Sequence changes in a minibinder against a Caulobacteraceae 3D domain-containing protein

The target is a 3D domain-containing protein from Caulobacteraceae, with the sequence: MRRRLAATLAAISAFACVSNAQAATSDPIGDMIMSVVTGSVPGAPGWNVKATLYHAGAKGVGALDSLGCKVVAMRTVAVDKTLIPRRSVLFIKETVGLKMPDGTSHDGYWYASDTGGAIKGKRIDLFTGKGSSSMNPVKRLNLATLTAVKVGDFKGCPPA

The starting binder is: MEYLRSMKKEDYYLFAYRNKEGNLVYFVYKEKKDGSLELQTIFLYEDGEVYAYPPKDYKKFFQ

This is the structural model for those sequences.
């Protein structure tokens, strides 16, 4: 814990200068959130991960994830829980604007509720939906290196 | 909710509020190419933790 604060000290030196100039109106939680969503603060909790895709109907893929939640298309992500804790909310900027099953645009947020035997280290597996055709609109993400930033935790199961 | 402040960084806007429980709620928008703002995420800061909610949950944060 103290070492993560010390790793933030390099960013804190810049932040401390800003904080000193803005002490009367500062919002360090808001600043942290904005740094995370823009990807502009070194040392933010994040990873460069290799992505693969999975779908319901593939061999070994059931309807429930590792938390016992129903898998949710374009929301559920499988992670290595020793690196990315389950229940992490991940922002993956490369997925912003992708077409959701309901026709809306993806907001970039994924929910780390699944794991897999092959999903180790800086690798994630993106659940795309029912059947292999669900992967077609997002094939360009397969084997791509994506930017995953932990922005918080979720309660219960991934939202639809 | 009580409006506190707003911030801008790159093409993102943040609007900070305090809810009735005294917790901080942050609405984060992204500016689209046409200049309009699209809500991206809602953050709740509660008991020292940051929780993220999708835009469809925004009604849960208004009284």
């Amino acid at each position: 814990m103290r070492r993560r604060l010390a790793a933030t000290l390099a960013a804190i030196s810049a932040f401390a200068c800003v904080s000193n100039a803005q002490a009367a109106t500062s919002d360090p939680i808001g600043d942290m959130i904005m740094s995370v969503v823009t990807g502009s603060v070194p040392g933010a909790p994040g990873w460069n991960v290799k992505a693969t895709l999975y779908h319901a109907g593939a061999k070994g893929v059931g309807a429930l994830d590792s938390l016992g939640c129903k898998v949710v298309a374009m929301r559920t992500v499988a992670v290595d829980k020793t690196l990315i804790p389950r229940r992490s909310v991940l922002f993956i900027k490369e997925t912003v604007g992708l077409k959701m099953p309901d026709g809306t645009s993806h907001d970039g947020y994924w929910y780390a509720s699944d794991t897999g035997g092959a999903i180790k280290g800086k690798r994630i597996d993106l659940f795309t939906g029912k059947g292999s055709s669900s992967m077609n609109p997002v094939k360009r993400l397969n084997l791509a290196t994506l930017t995953a930033v932990k922005v918080g935790d979720f309660k219960g199961c991934p939202p639809a | 909710m009580e409006y506190l402040r707003s911030m801008k960084k790159e093409d993102y806007y943040l609007f900070a509020y305090r809810n009735k429980e005294g917790n901080l709620v942050y609405f984060v928008y992204k500016e689209k190419k046409d200049g309009s703002l699209e809500l991206q995420t809602i953050f709740l800061y509660e008991d020292g933790e940051v929780y993220a909610y999708p835009p469809k949950d925004y009604k849960k944060f208004f009284q």

All structures and binding outcomes here are computed predictions, with nothing measured at the bench.

The first mutant changes arginine 5 to asparagine and methionine 7 to lysine in strand 1, and leucine 14 to glutamine in strand 2, and the predicted effect is negligible. Asn5 replaces a salt bridge to the target's Asp27 with a hydrogen bond, while Lys7 gains a salt bridge to its Asp31. Gln14 gives up leucine's packing on the target's Ile33 but hydrogen bonds to the backbone of Gly30. The binder shifts, and gains and losses may simply cancel. The starting sequence remains the best design so far.

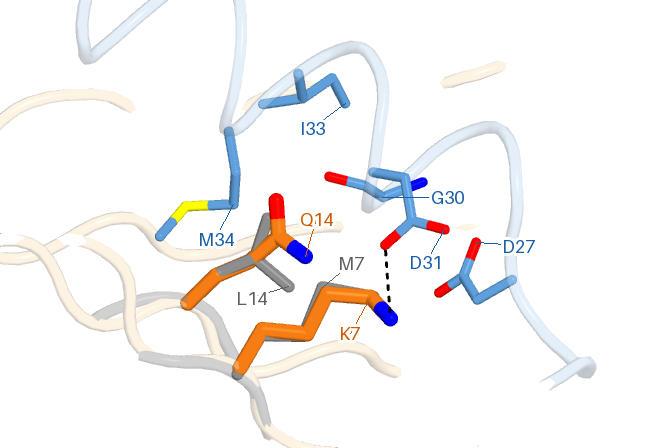
Methionine 7 to lysine and leucine 14 to glutamine near the target's Gly30, Asp31 and Met34, with the old binder overlaid on the new pose, old side chains gray, new ones orange and target residues blue. Here and below, any dashes link polar atoms that lie close in one sampled model; only those that persist from model to model count as bonds in the text.

With lysine 8 to aspartate in strand 1, and glutamine 40 to lysine and phenylalanine 43 to proline in strand 4, the binder is predicted to be weaker and cannot be placed reliably. Lys8 and Gln40 only graze the target, whereas Phe43 rests on its Ile33 and Val37. Proline is my main suspect, since it removes that ring and a backbone NH that strands use for pairing.

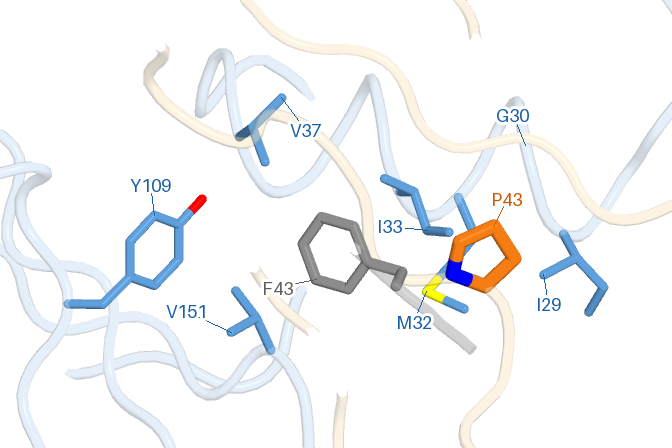
Phenylalanine 43 to proline, overlaid on the earlier pose beside the target's Ile33 and Val37.

Given glutamate 10 to serine in a loop, threonine 41 to aspartate in strand 4 and alanine 52 to lysine in strand 5, the next mutant is expected to fall short of the best design so far. Its position on the target is uncertain. Glu10 lies against the target's Thr38, but the other two make no consistent contact, so the contacts do little to explain the loss.

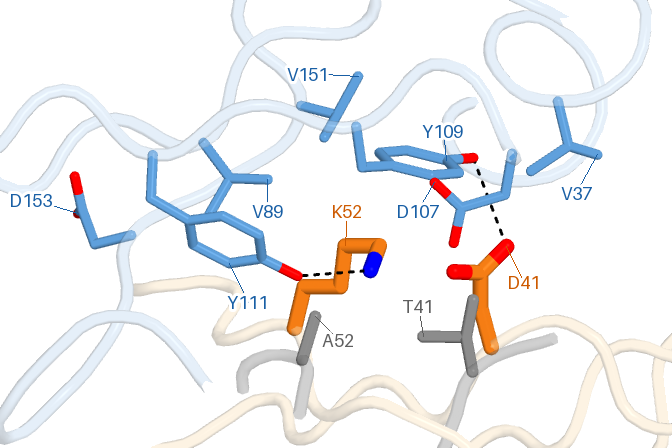
Alanine 52 to lysine and threonine 41 to aspartate, with the target's Val37, Asp107 and Tyr109.

Changing leucine 14 to lysine, phenylalanine 43 to proline and, in the helix, lysine 56 to isoleucine loosens the predicted grip, again leaving no dependable pose. Lys56 has no stable contact to lose. Leu14, however, covers the target's Gly30, Ile33 and Met34, a nonpolar surface that probably suits a charge poorly. With Pro43 also present, I cannot apportion the blame.

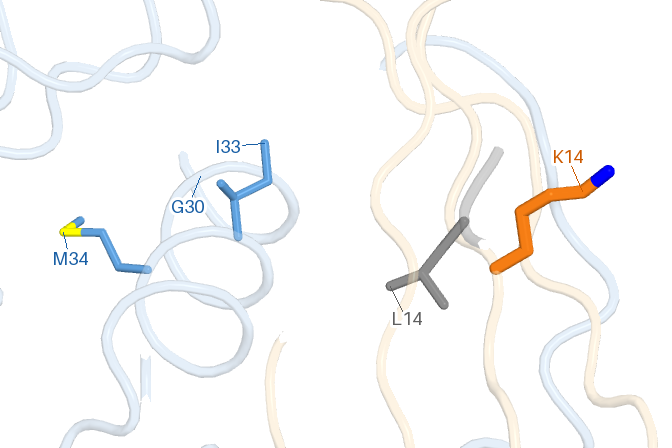
Leucine 14 to lysine beside the target's Gly30, Ile33 and Met34.

Lysine 8 to leucine, on its own, is computed to be inconsequential. The pose moves, but either side chain only brushes the target's Met34, so extra hydrophobicity apparently has little to bury against. We keep the starting sequence.

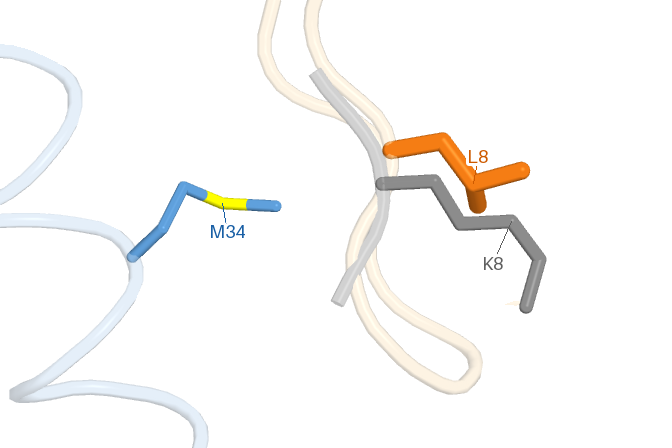
Lysine 8 to leucine near the target's Met34.

The mutant combining leucine 14 to glutamine, glutamine 40 to glutamate and alanine 52 to proline is a stronger predicted binder, and becomes the best design so far. Gln14 again hydrogen bonds to the target's Gly30 backbone. Glu40 turns a marginal position into a salt bridge with the target's Lys93. Pro52, where alanine had no regular partner, sets its nonpolar ring against the target's Phe91 and Val96, and the binder's Pro54 now meets Val96 and Gly97. Engaging this second patch plausibly explains the gain, although no change is isolated. All three are carried forward.

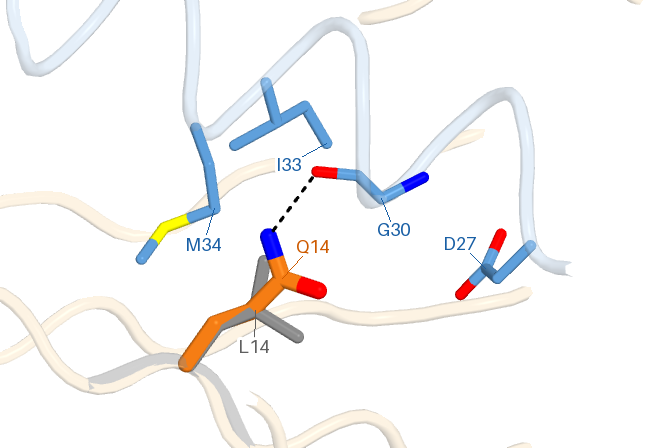
Leucine 14 to glutamine by the target's Gly30 and Met34, with the old binder overlaid on the new pose.

With lysine 9 to phenylalanine in strand 1, phenylalanine 43 to methionine, and tyrosine 51 to glutamine in strand 5, binding is expected to fall far below the best design so far. No convincing pose emerges. Lys9 lies along the target's Met34 and Thr38 and hydrogen bonds to Ser35, a bond phenylalanine's side chain cannot make. The other changes remove rings, Phe43 from the target's Leu5, Ile33 and Val37, and Tyr51 from its Arg2 and Arg4. Any of these losses could matter.

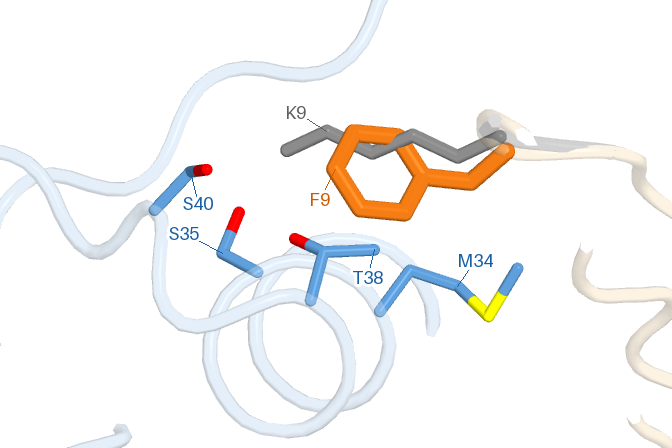
Lysine 9 to phenylalanine, overlaid on the earlier pose near the target's Met34, Ser35 and Thr38.

Methionine 7 to lysine, taken alone, leaves the binder predicted to hold on much as before. Lysine forms a salt bridge with the target's Asp31 and keeps touching Met34, but loses Gly30, and the binder's Tyr12 comes off Met34. An exposed ion pair may be worth little more than the packing it replaces. The change is not kept.

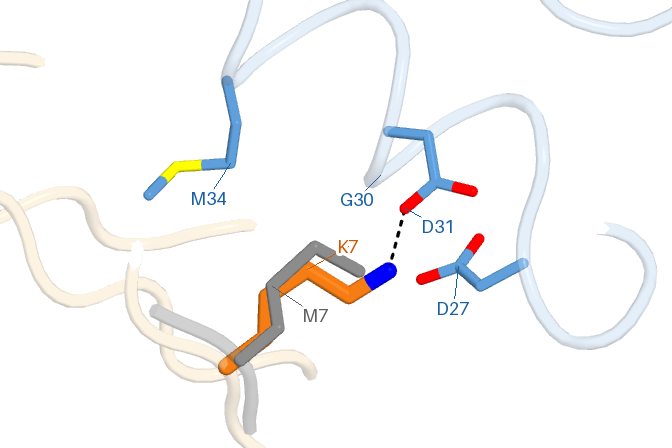
Methionine 7 to lysine among the target's Asp27, Gly30, Asp31 and Met34.

For arginine 5 to asparagine by itself, the computed verdict is no real difference. Asparagine still lies against the target's Asp27, with a hydrogen bond in place of the salt bridge, suggesting that charge is dispensable here. Arg5 stays.

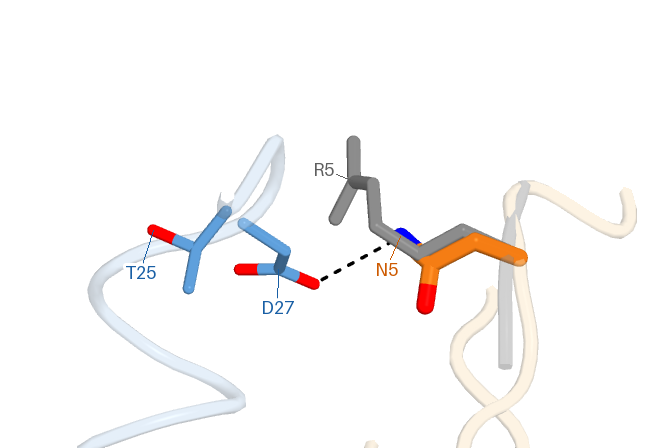
Arginine 5 to asparagine near the target's Thr25 and Asp27.

Changing threonine 41 to isoleucine gives a stronger predicted binder, which becomes the best design so far. Threonine hardly reaches the target's Lys93, whereas isoleucine nestles against both Lys93 and Val96. It keeps the beta branching that suits a strand and replaces a hydroxyl with more hydrocarbon, a good match for valine and the aliphatic stem of lysine. The gain comes even though the binder's Glu40 now sits near the like charge of the target's Glu94.

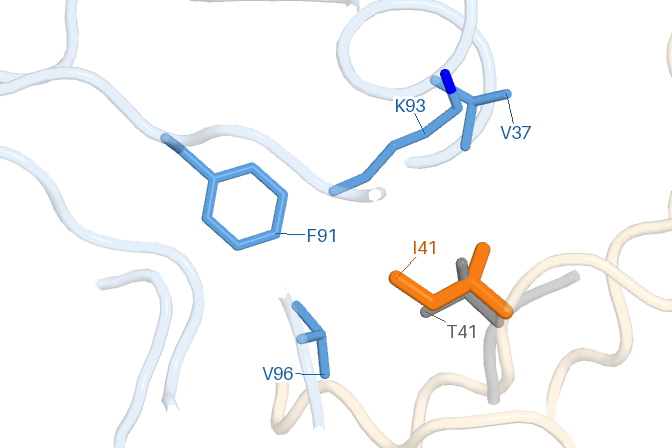
Threonine 41 to isoleucine with the target's Phe91, Lys93 and Val96.

Given tyrosine 12 to serine in strand 2, proline 52 to isoleucine, and proline 54 to threonine in a loop, the mutant is expected to trail the best design so far by a wide margin. It has no reliable placement. Tyr12 spans both patches, touching the target's Met34, Val37 and Thr38 and hydrogen bonding to Lys93, and serine is too small for that. Replacing the prolines also alters the surface facing the target's Phe91, Val96 and Gly97, and may loosen the backbone.

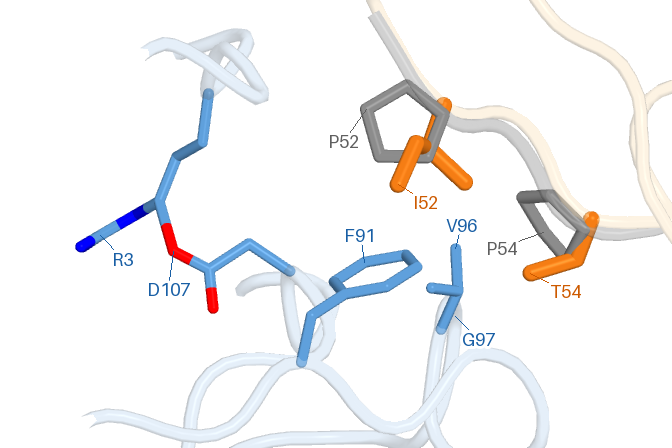
Proline 52 to isoleucine and proline 54 to threonine, overlaid on the earlier pose by the target's Phe91, Val96 and Gly97.

Methionine 7 to phenylalanine, isoleucine 41 to tryptophan and, in a loop, glycine 48 to methionine together weaken predicted binding sharply, and the pose becomes uncertain. Met7 fits against the target's Gly30 and Met34, and Ile41 against its Lys93 and Val96, so large rigid rings may crowd either site. Gly48 has no lasting target contact, though its turn may need glycine's flexibility.

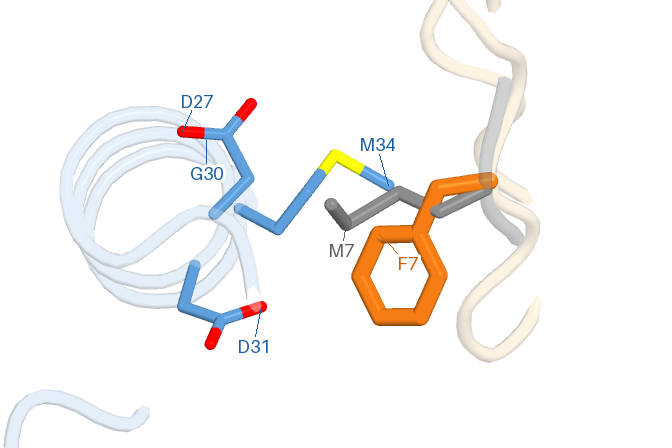
Methionine 7 to phenylalanine, overlaid on the earlier pose near the target's Gly30 and Met34.

The mutant with lysine 9 to arginine, glutamate 40 to glycine and, in strand 5, tyrosine 53 to leucine is computed to be strongly detrimental. Arg9 looks fine locally, keeping the target's Met34 and Thr38 while bonding to Asp31 and Ser35. But Gly40 loses the salt bridge to the target's Lys93, and Leu53 loses tyrosine's contact with its Arg2. As the binder shifts, Tyr12 leaves Lys93, and both Ile41 and Pro54 leave Val96, although Ile41 picks up Phe91. Disruption of this second patch seems the likeliest cause.

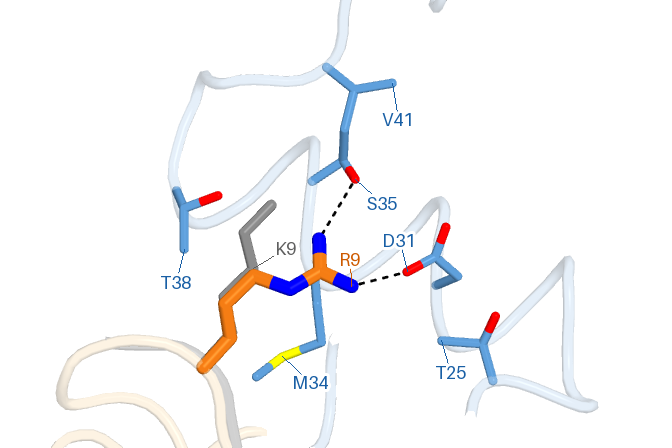
Lysine 9 to arginine near the target's Asp31, Met34, Ser35 and Thr38, with the old binder overlaid on the new pose.

Methionine 7 to lysine, together with tyrosine 45 to lysine and glutamate 46 to lysine in strand 4, makes a stronger predicted binder, and all three pass into the best design so far. Lys7 pairs with the target's Asp31 and lies against Asp27 and Gly30, while the binder's Lys9 gains a hydrogen bond to the target's Ser40 backbone. Lys45 preserves tyrosine's contact with the target's Ile29, and Lys46 actually gives up a salt bridge to its Arg2. Added positive charge may suit the target's aspartates, but Lys7 alone made no difference earlier, and the contacts do not fully explain the gain.

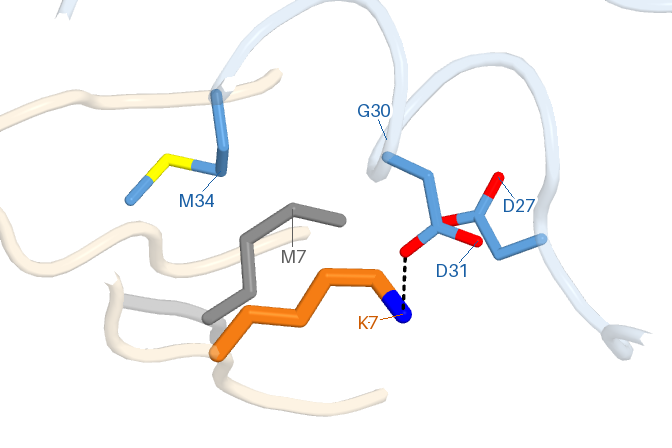
Methionine 7 to lysine beside the target's Asp27, Gly30 and Asp31.

With arginine 5 to asparagine on this new background, the mutant is expected to equal the best design so far. A hydrogen bond again replaces the salt bridge to the target's Asp27, and the binder shifts, with Lys7 packing against the target's Asp31. The change is not adopted.

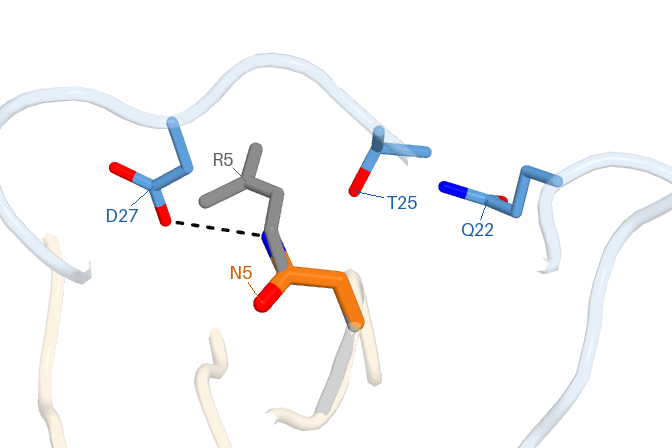
Arginine 5 to asparagine near the target's Thr25 and Asp27, with the old binder overlaid on the new pose.

Changing arginine 5 to lysine, glutamate 10 to histidine and tyrosine 51 to lysine leaves predicted binding about where it was. Lys5 touches the target's Asp27 without a salt bridge. His10 only skims the target's Thr38 and Ser40, losing glutamate's hydrogen bond to the latter, and Lys51 loses a faint contact with the target's Leu5. These interactions appear peripheral, and none of the changes is kept.

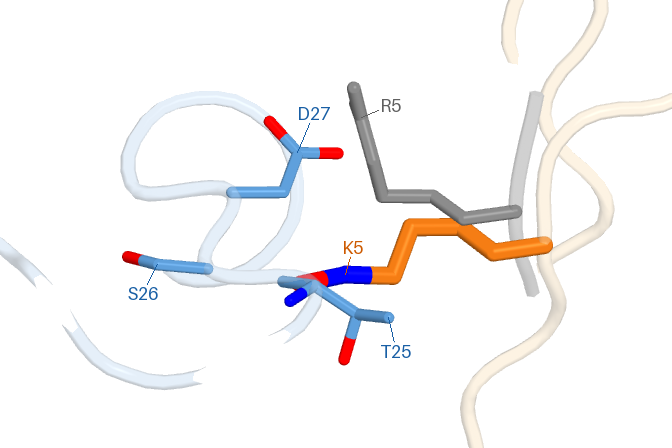
Arginine 5 to lysine with the target's Thr25, Ser26 and Asp27.

The best design overall carries Lys7, Gln14, Glu40, Ile41, Lys45, Lys46 and Pro52. It is predicted to bind far better than the start, with a confidently modelled interface, and its sequence is: MEYLRSKKKEDYYQFAYRNKEGNLVYFVYKEKKDGSLELEIIFLKKDGEVYPYPPKDYKKFFQ

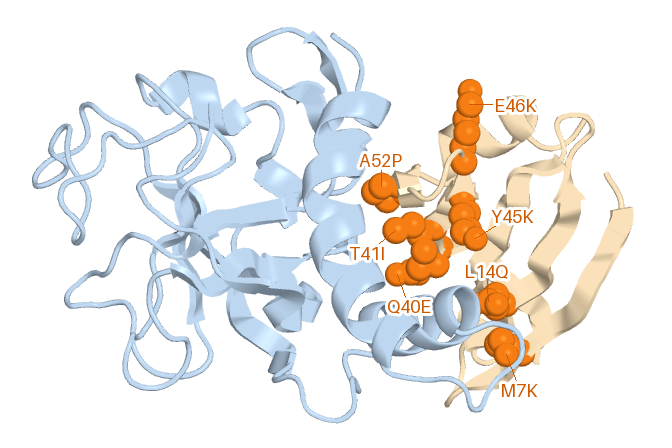
The final complex, with the target pale blue, the binder pale orange and side chains that differ from the start as orange spheres.

The predictions favor a binder that covers two patches. Along the target's helix from Ile29 to Thr38, they favor aromatic or nonpolar packing from the binder's Tyr12, Tyr26, Val28 and Phe43, though none was changed alone. Polar partners surround these: Gln14 for the Gly30 backbone, Lys7 for Asp31 and Lys9 for Ser35. At the target's Phe91, Lys93 and Val96, they favor an acid at binder position 40, prolines at 52 and 54, and a medium branched hydrophobic side chain at 41, the only gain traced to a single change. Positions 5 and 8 look tolerant. On the evidence of combined changes, the predictions argue against proline at 43, large rings at 7, 9 or 41, and shrinking Tyr12 or Glu40.